# Designing a minibinder for ribosomal protein bS6

The surface this binder covers on bacterial small ribosomal subunit protein bS6 takes in the edge and face of a β-sheet, a neighbouring helix and nearby loops. The binder, 83 residues long, lays its first strand along the sheet's edge.

Target sequence: MAKYELMLIVDTSITEEQRSTSIADLKALLEKNEAKITKEDVWGDKKMAYKIGKSDRGFYILFDLEMNGKSIKEMSKVINLDKNIVRYMFTRVDA

Starting binder sequence: GEQEMYMFTKESGFLFIIEDDKLSIYRYDVEKDEKIEIFSKKLSKKSAEDLSKLYKKNPESTMDGFMQLLYENREILGIDVDQ

Every structure and outcome here is computed, with nothing measured at the bench. Each mutant is made from the running best, initially the starting binder, and compared with it. Mutations carry forward only when a mutant becomes the running best.

## The paired strand and its surroundings

Binder Gln3 hydrogen-bonds to the backbone of target Arg92. What follows from mutating glutamine 3 to isoleucine?

Result: The mutation is predicted to boost binding, and this mutant becomes the running best. Ile3 gives up the hydrogen bond and only grazes target Thr91, so its contacts do not explain the gain.

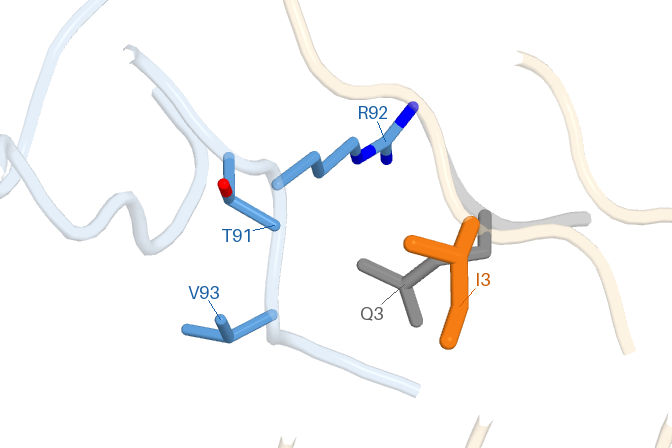
Glutamine 3 (gray) to isoleucine (orange), with target Thr91, Arg92 and Val93 in blue. Here and below, any dashes link polar atoms that lie close in one sampled model; the text goes by what most predictions agree on, which may be fewer bonds.

Binder Glu4 pairs backbone to backbone with target Arg92. What does glutamate 4 to histidine do?

Result: Predicted binding is essentially unchanged, and the running best stands. His4 keeps the pairing and adds packing and a hydrogen bond with Arg92, while binder Asp33 loses a salt bridge to target Lys73. The changes may cancel.

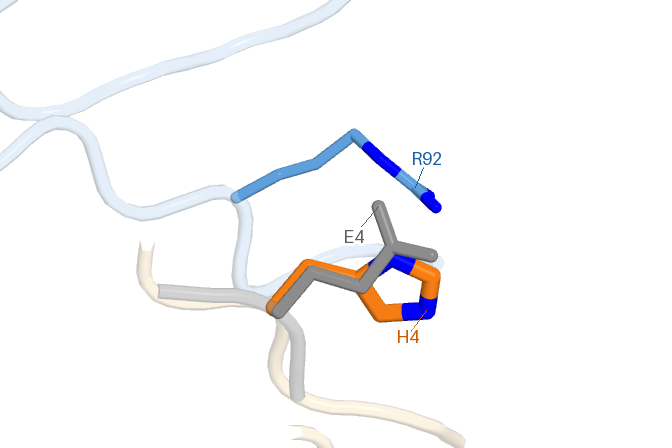
Glutamate 4 to histidine, beside target Arg92.

Binder Met5 rests on target Met89 and Thr91, while binder Tyr6 touches target Ile72 and pairs with Phe90. How do methionine 5 to asparagine and tyrosine 6 to phenylalanine fare together?

Result: The modelled interface deteriorates sharply, and the binder cannot be reliably placed. Asparagine may be too short and polar to cover Met89, though the missing tyrosine hydroxyl could also matter.

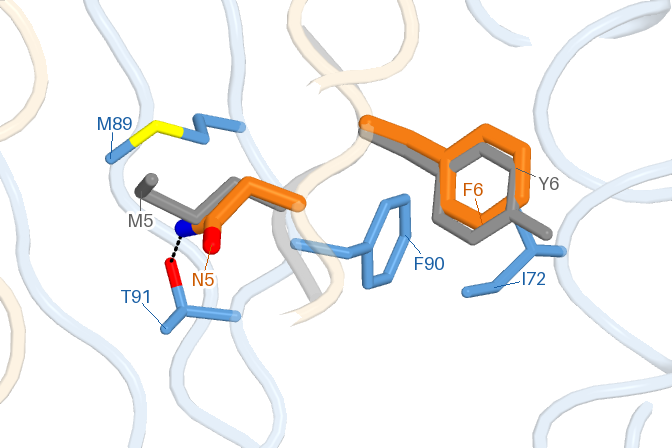
Methionine 5 to asparagine and tyrosine 6 to phenylalanine, with target Ile72, Met89, Phe90 and Thr91.

Binder Thr9 brushes target Asn80 and Val86, and binder Tyr55 hydrogen-bonds to target Glu5 and Thr91. What comes of threonine 9 to aspartate with tyrosine 55 to methionine?

Result: The pair is predicted to boost binding greatly and gives a new running best. Asp9 forms a salt bridge with target Arg87, whereas Met55 hardly reaches target Met89. The binder shifts, its Glu2 bridging to target Arg92 and its Ile3 meeting target Tyr4 and Ile72. Pairing a carboxylate with Arg87 is the likeliest benefit, although neither mutation is tested alone.

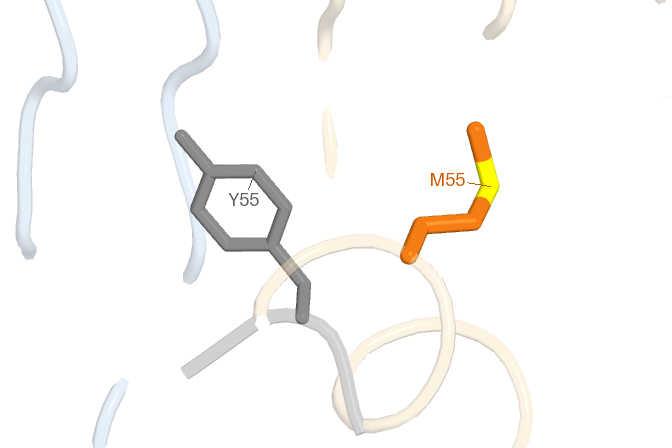
Tyrosine 55 to methionine, with the old binder laid onto the new pose and no target residue near enough to draw.

## The sheet face and flanking loops

Binder Asp9 bridges to target Arg87, and binder Glu60 bonds to the backbone of target Ala49 and touches Tyr60. What happens with aspartate 9 to proline and glutamate 60 to leucine?

Result: This mutant is predicted to diminish binding severely, and no dependable pose emerges. Proline removes the charge and fits strands poorly, making it the stronger suspect.

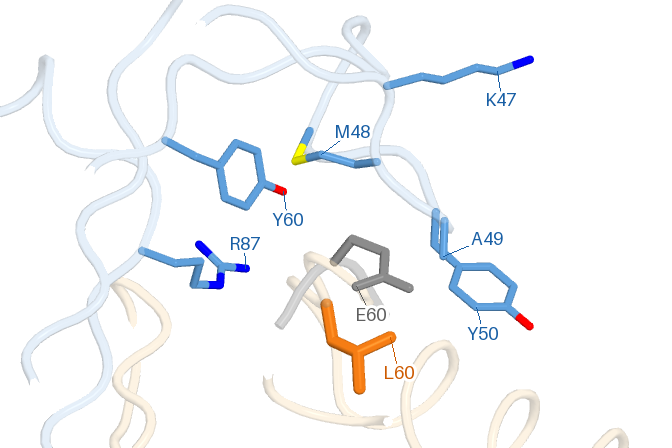
Glutamate 60 to leucine, near target Ala49, Tyr60 and Arg87.

What if the only mutation is glutamate 60 to phenylalanine, at that same contact with target Ala49 and Tyr60?

Result: The modelled interface holds level, so Glu60 stays. Phe60 keeps the bond to Ala49 and lies against target Trp43, Lys46 and Tyr60. The backbone may count for more than the side chain here.

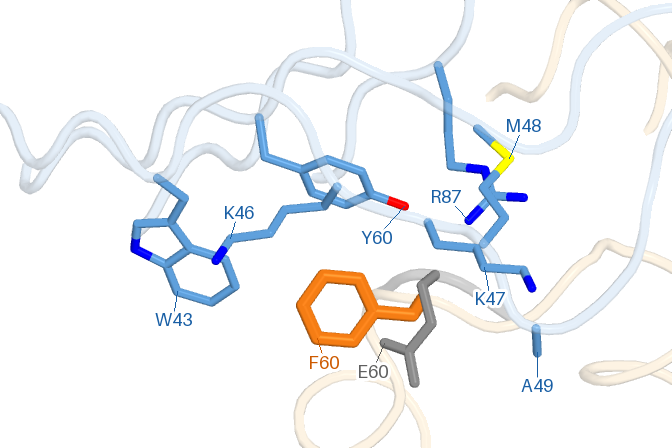
Glutamate 60 to phenylalanine, among target Trp43, Lys46, Ala49 and Tyr60.

Binder Glu2 forms a salt bridge with target Arg92, and binder Met5 covers target Met89 and Thr91. What is the effect of glutamate 2 to tyrosine plus methionine 5 to leucine?

Result: The modelled interface deteriorates. Tyr2 finds no lasting partner, while Leu5 retains methionine's neighbours. The binder moves, and its Ile3 leaves target Tyr4, Ile72 and Lys73. Either the lost charge or leucine's branched shape could be responsible.

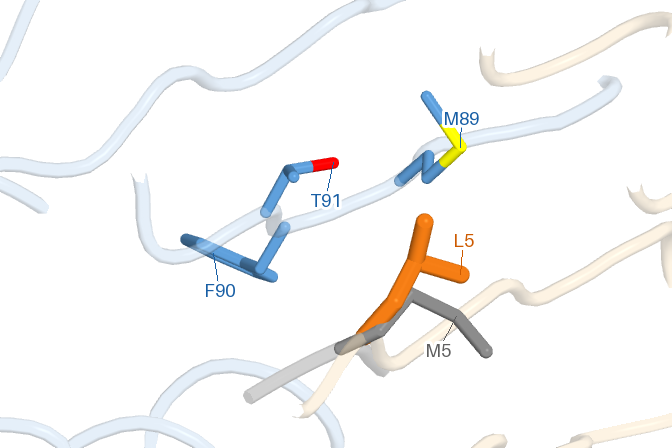
Methionine 5 to leucine, against target Met89, Phe90 and Thr91.

Target Arg87 meets both the carboxylate of binder Asp9 and the backbone of binder Pro59. How does aspartate 9 to glutamine with proline 59 to asparagine compare?

Result: Predicted binding stays about the same, and neither mutation is kept. Gln9 hydrogen-bonds to Arg87, and Asn59 preserves the backbone bond. A long, neutral polar group can apparently stand in for the acid, though new contacts from binder Lys56 to target Glu5 and Val93 may help.

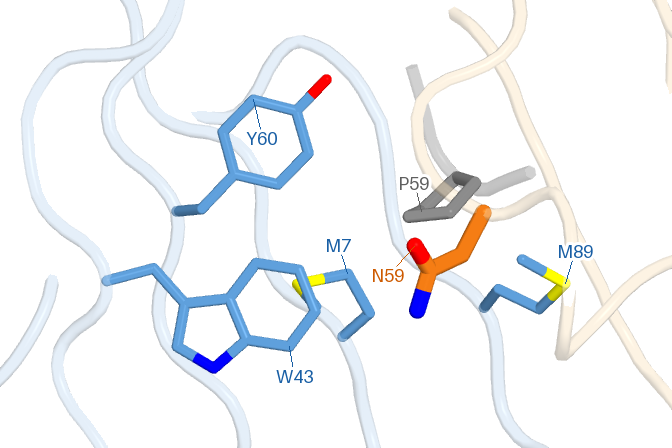
Proline 59 to asparagine, near target Met7, Trp43, Tyr60 and Met89.

## The sheet edge and adjoining turn

Binder Phe8 pairs with target Tyr88 and leans on both that residue and Asn80. What does phenylalanine 8 to valine change?

Result: The modelled interface is comparable, and Phe8 remains. Val8 still pairs and packs with Tyr88, suggesting that a smaller, strand-friendly hydrophobic residue suffices.

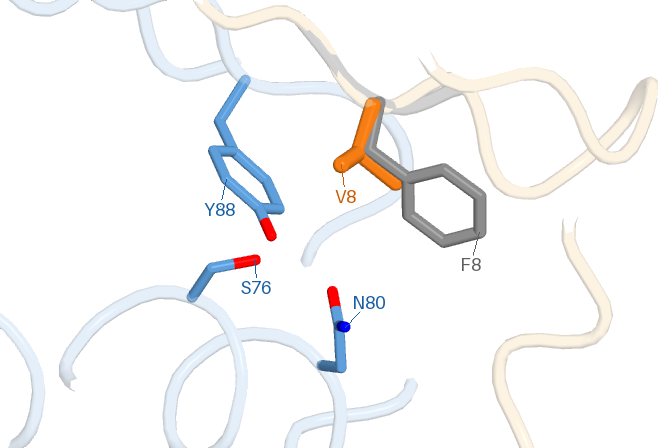
Phenylalanine 8 to valine, with target Ser76, Asn80 and Tyr88.

Binder Asp9 engages target Arg87, and binder Thr62 sits against target Tyr50. Where do aspartate 9 to threonine and threonine 62 to isoleucine lead?

Result: They are predicted to diminish binding greatly. In a shifted pose, Thr9 merely skims target Val86 and Ile62 has no stable contact. Losing the Arg87 salt bridge is a plausible cause, with the lost Tyr50 contact perhaps contributing.

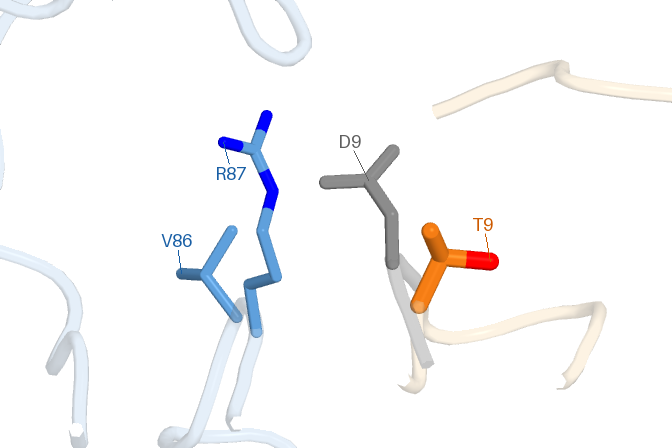
Aspartate 9 to threonine, beside target Val86 and Arg87.

With binder Glu4 paired to target Arg92 and binder Asp9 bridged to target Arg87, what follows glutamate 4 to alanine and aspartate 9 to asparagine?

Result: The modelled interface deteriorates badly, leaving the binder's placement uncertain. Asparagine has neither aspartate's charge nor glutamine's reach, and alanine favors strands only weakly, so both may contribute.

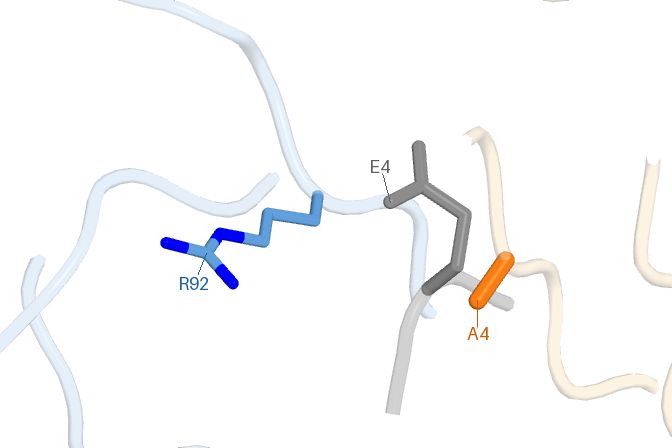
Glutamate 4 to alanine, next to target Arg92.

Binder Lys10 hydrogen-bonds to the backbones of target Asn80, Asp82 and Ile85 and pairs with Val86. Binder Glu11 lightly touches target Tyr50 and Val86. What about lysine 10 to glycine with glutamate 11 to aspartate?

Result: There is little change in predicted binding, and the running best stands. Gly10 retains only the Val86 pairing, while binder Asp11 bridges to target Lys83. The pose shifts, costing binder Glu2 and Ile3 contacts but bringing binder Asp9 and Phe14 onto target Ile52. The gains may offset the losses.

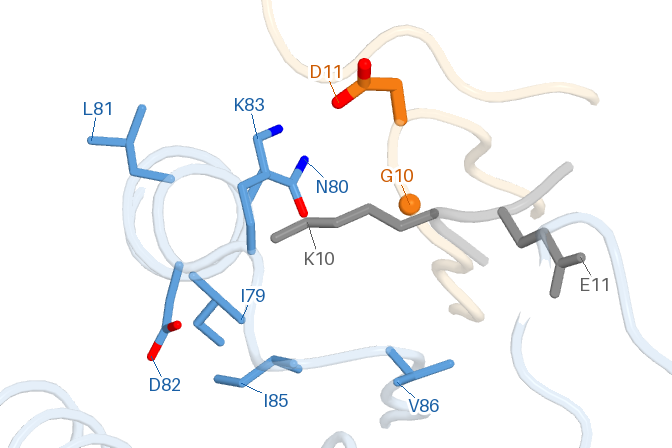
Lysine 10 to glycine and glutamate 11 to aspartate, near target Asn80, Lys83 and Val86.

Binder Phe8 lies against target Asn80 and Tyr88, and binder Lys10 holds the target loop leading to Val86. How do phenylalanine 8 to aspartate and lysine 10 to arginine perform?

Result: The combination is predicted to diminish binding steeply. Both backbone pairings survive a shift in pose. Asp8 hydrogen-bonds to target Asn80, and Arg10 trades lysine's other loop bonds for a salt bridge with the target's own Asp11. Burying a charge against Tyr88 may be costly, but the two effects cannot be separated.

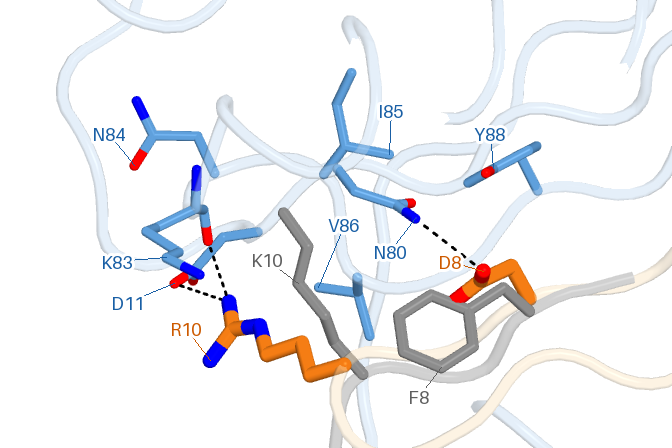
Phenylalanine 8 to aspartate and lysine 10 to arginine, with target Asp11, Asn80, Val86 and Tyr88.

## Along the target helix

Binder Glu19 forms a salt bridge with target Lys73, and binder Tyr28 just reaches target Asn80. What do glutamate 19 to tyrosine and tyrosine 28 to serine bring?

Result: The modelled interface deteriorates. Neither new residue stays in contact with the target, and binder Glu2 loses its bridge to target Arg92. Lost charge pairing may contribute, as may removing a large ring from the binder's own sheet.

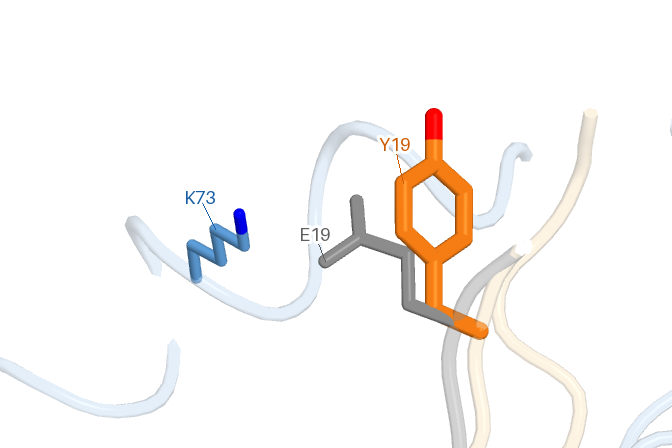
Glutamate 19 to tyrosine, beside target Lys73.

Binder Ile3 nestles against target Ile72 and Lys73 and bonds through its backbone to target Tyr4, while binder Gln68 has no regular target partner. What happens with isoleucine 3 to phenylalanine and glutamine 68 to asparagine?

Result: Predicted binding is much as before, so the mutant is set aside. Phe3 reproduces isoleucine's contacts and Asn68 stays clear, suggesting that either hydrophobic shape fits position 3. Binder Glu19 loses its bridge to Lys73, which therefore seems dispensable.

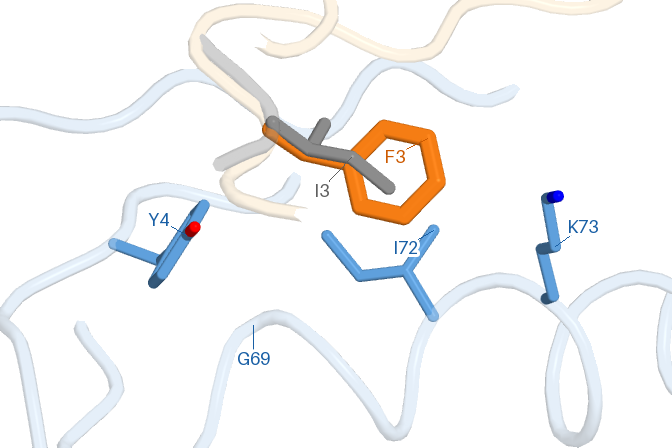
Isoleucine 3 to phenylalanine, with target Tyr4, Gly69, Ile72 and Lys73.

## Around target Arg87

Binder Met5 contacts target Met89 and Thr91, along the strand from the bridge between binder Asp9 and target Arg87. What comes of methionine 5 to tyrosine with aspartate 9 to threonine?

Result: Together they are predicted to diminish binding heavily. Tyr5 keeps the same neighbours, but the binder shifts and Thr9 meets target Ile52 instead of Arg87. This again points to position 9, without ruling out a cost from tyrosine's bulk.

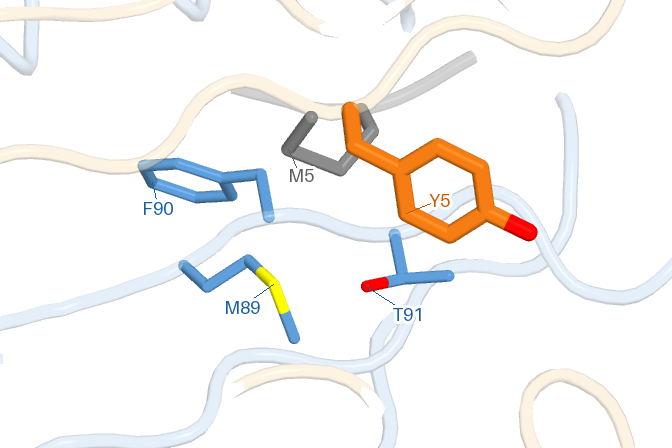
Methionine 5 to tyrosine, against target Met89, Phe90 and Thr91.

Binder Glu4 and Ser61 bond through their backbones to target Arg92 and Arg87, respectively. How do glutamate 4 to asparagine and serine 61 to leucine fare?

Result: The modelled interface improves, making this mutant the running best. Both backbone bonds persist. Binder Lys10 gains packing with target Ile85, and binder Lys56 with target Glu5 and Val93, while binder Met5 leaves target Thr91. The benefit may be indirect, since the mutated residues' own contacts do not explain it.

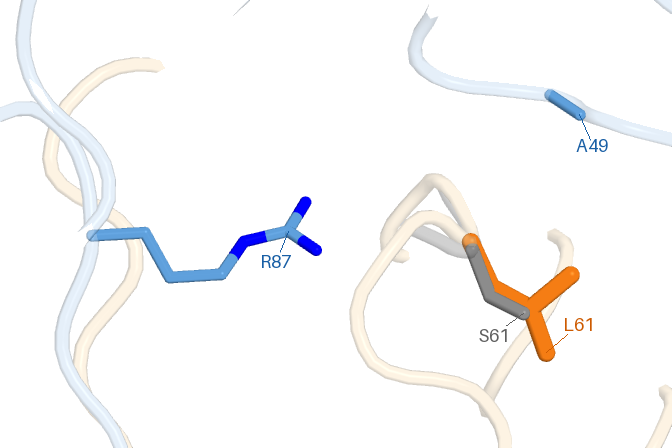
Serine 61 to leucine, near target Ala49 and Arg87.

Binder Lys10 now bonds to the backbones of target Ile79, Asn80, Asp82 and Ile85, besides pairing with Val86. What does lysine 10 to proline do?

Result: The modelled interface deteriorates drastically. Pro10 makes only glancing contact with target Ile85, Val86 and Arg87. Proline lacks both lysine's amine and a backbone NH. Because the tolerated glycine mutant keeps the Val86 pairing, losing that bond is probably important.

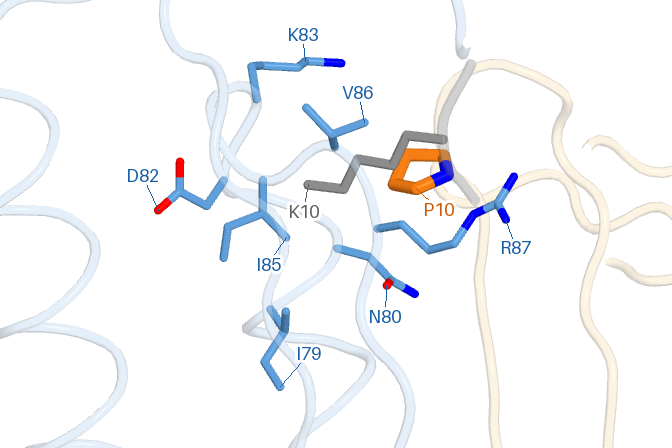
Lysine 10 to proline, with target Ile79, Asn80, Asp82, Ile85 and Val86.

## The interface as a whole

The overall best design carries glutamine 3 to isoleucine, glutamate 4 to asparagine, threonine 9 to aspartate, tyrosine 55 to methionine and serine 61 to leucine. Together these are predicted to boost binding far above the start, with a confidently modelled interface.

Final binder sequence: GEINMYMFDKESGFLFIIEDDKLSIYRYDVEKDEKIEIFSKKLSKKSAEDLSKLMKKNPELTMDGFMQLLYENREILGIDVDQ

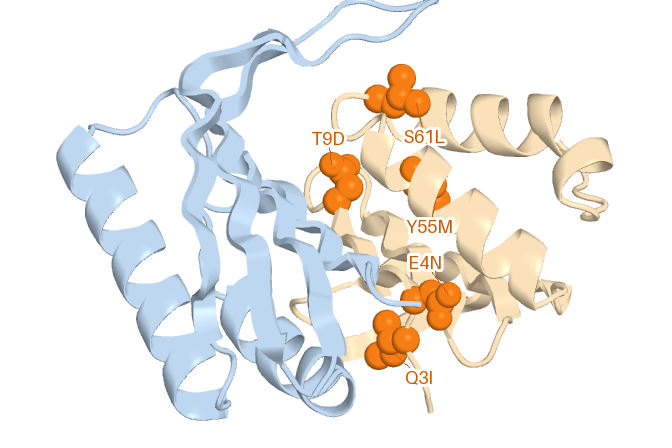
The final complex, with the target pale blue, the binder pale orange and side chains that differ from the start as orange spheres.

The predictions favor a binder strand whose positions 4, 6, 8 and 10 pair with the backbones of target Arg92, Phe90, Tyr88 and Val86. At binder position 9 they favor a side chain that engages target Arg87: aspartate, or possibly glutamine. Hydrophobic residues suit binder position 3, beside target Ile72, and position 8, against target Tyr88. Methionine is the safest choice at position 5, over target Met89, although its replacements are never tested alone. Around this core, binder residues 59 to 61 hold target Arg87 and Ala49 through their backbones and accept varied side chains.

The predictions argue most directly against proline at binder position 10. Paired mutations also suggest avoiding proline, threonine or asparagine at position 9, aspartate at position 8, and tyrosine in place of binder Glu2 or Glu19, which face positive charges on the target.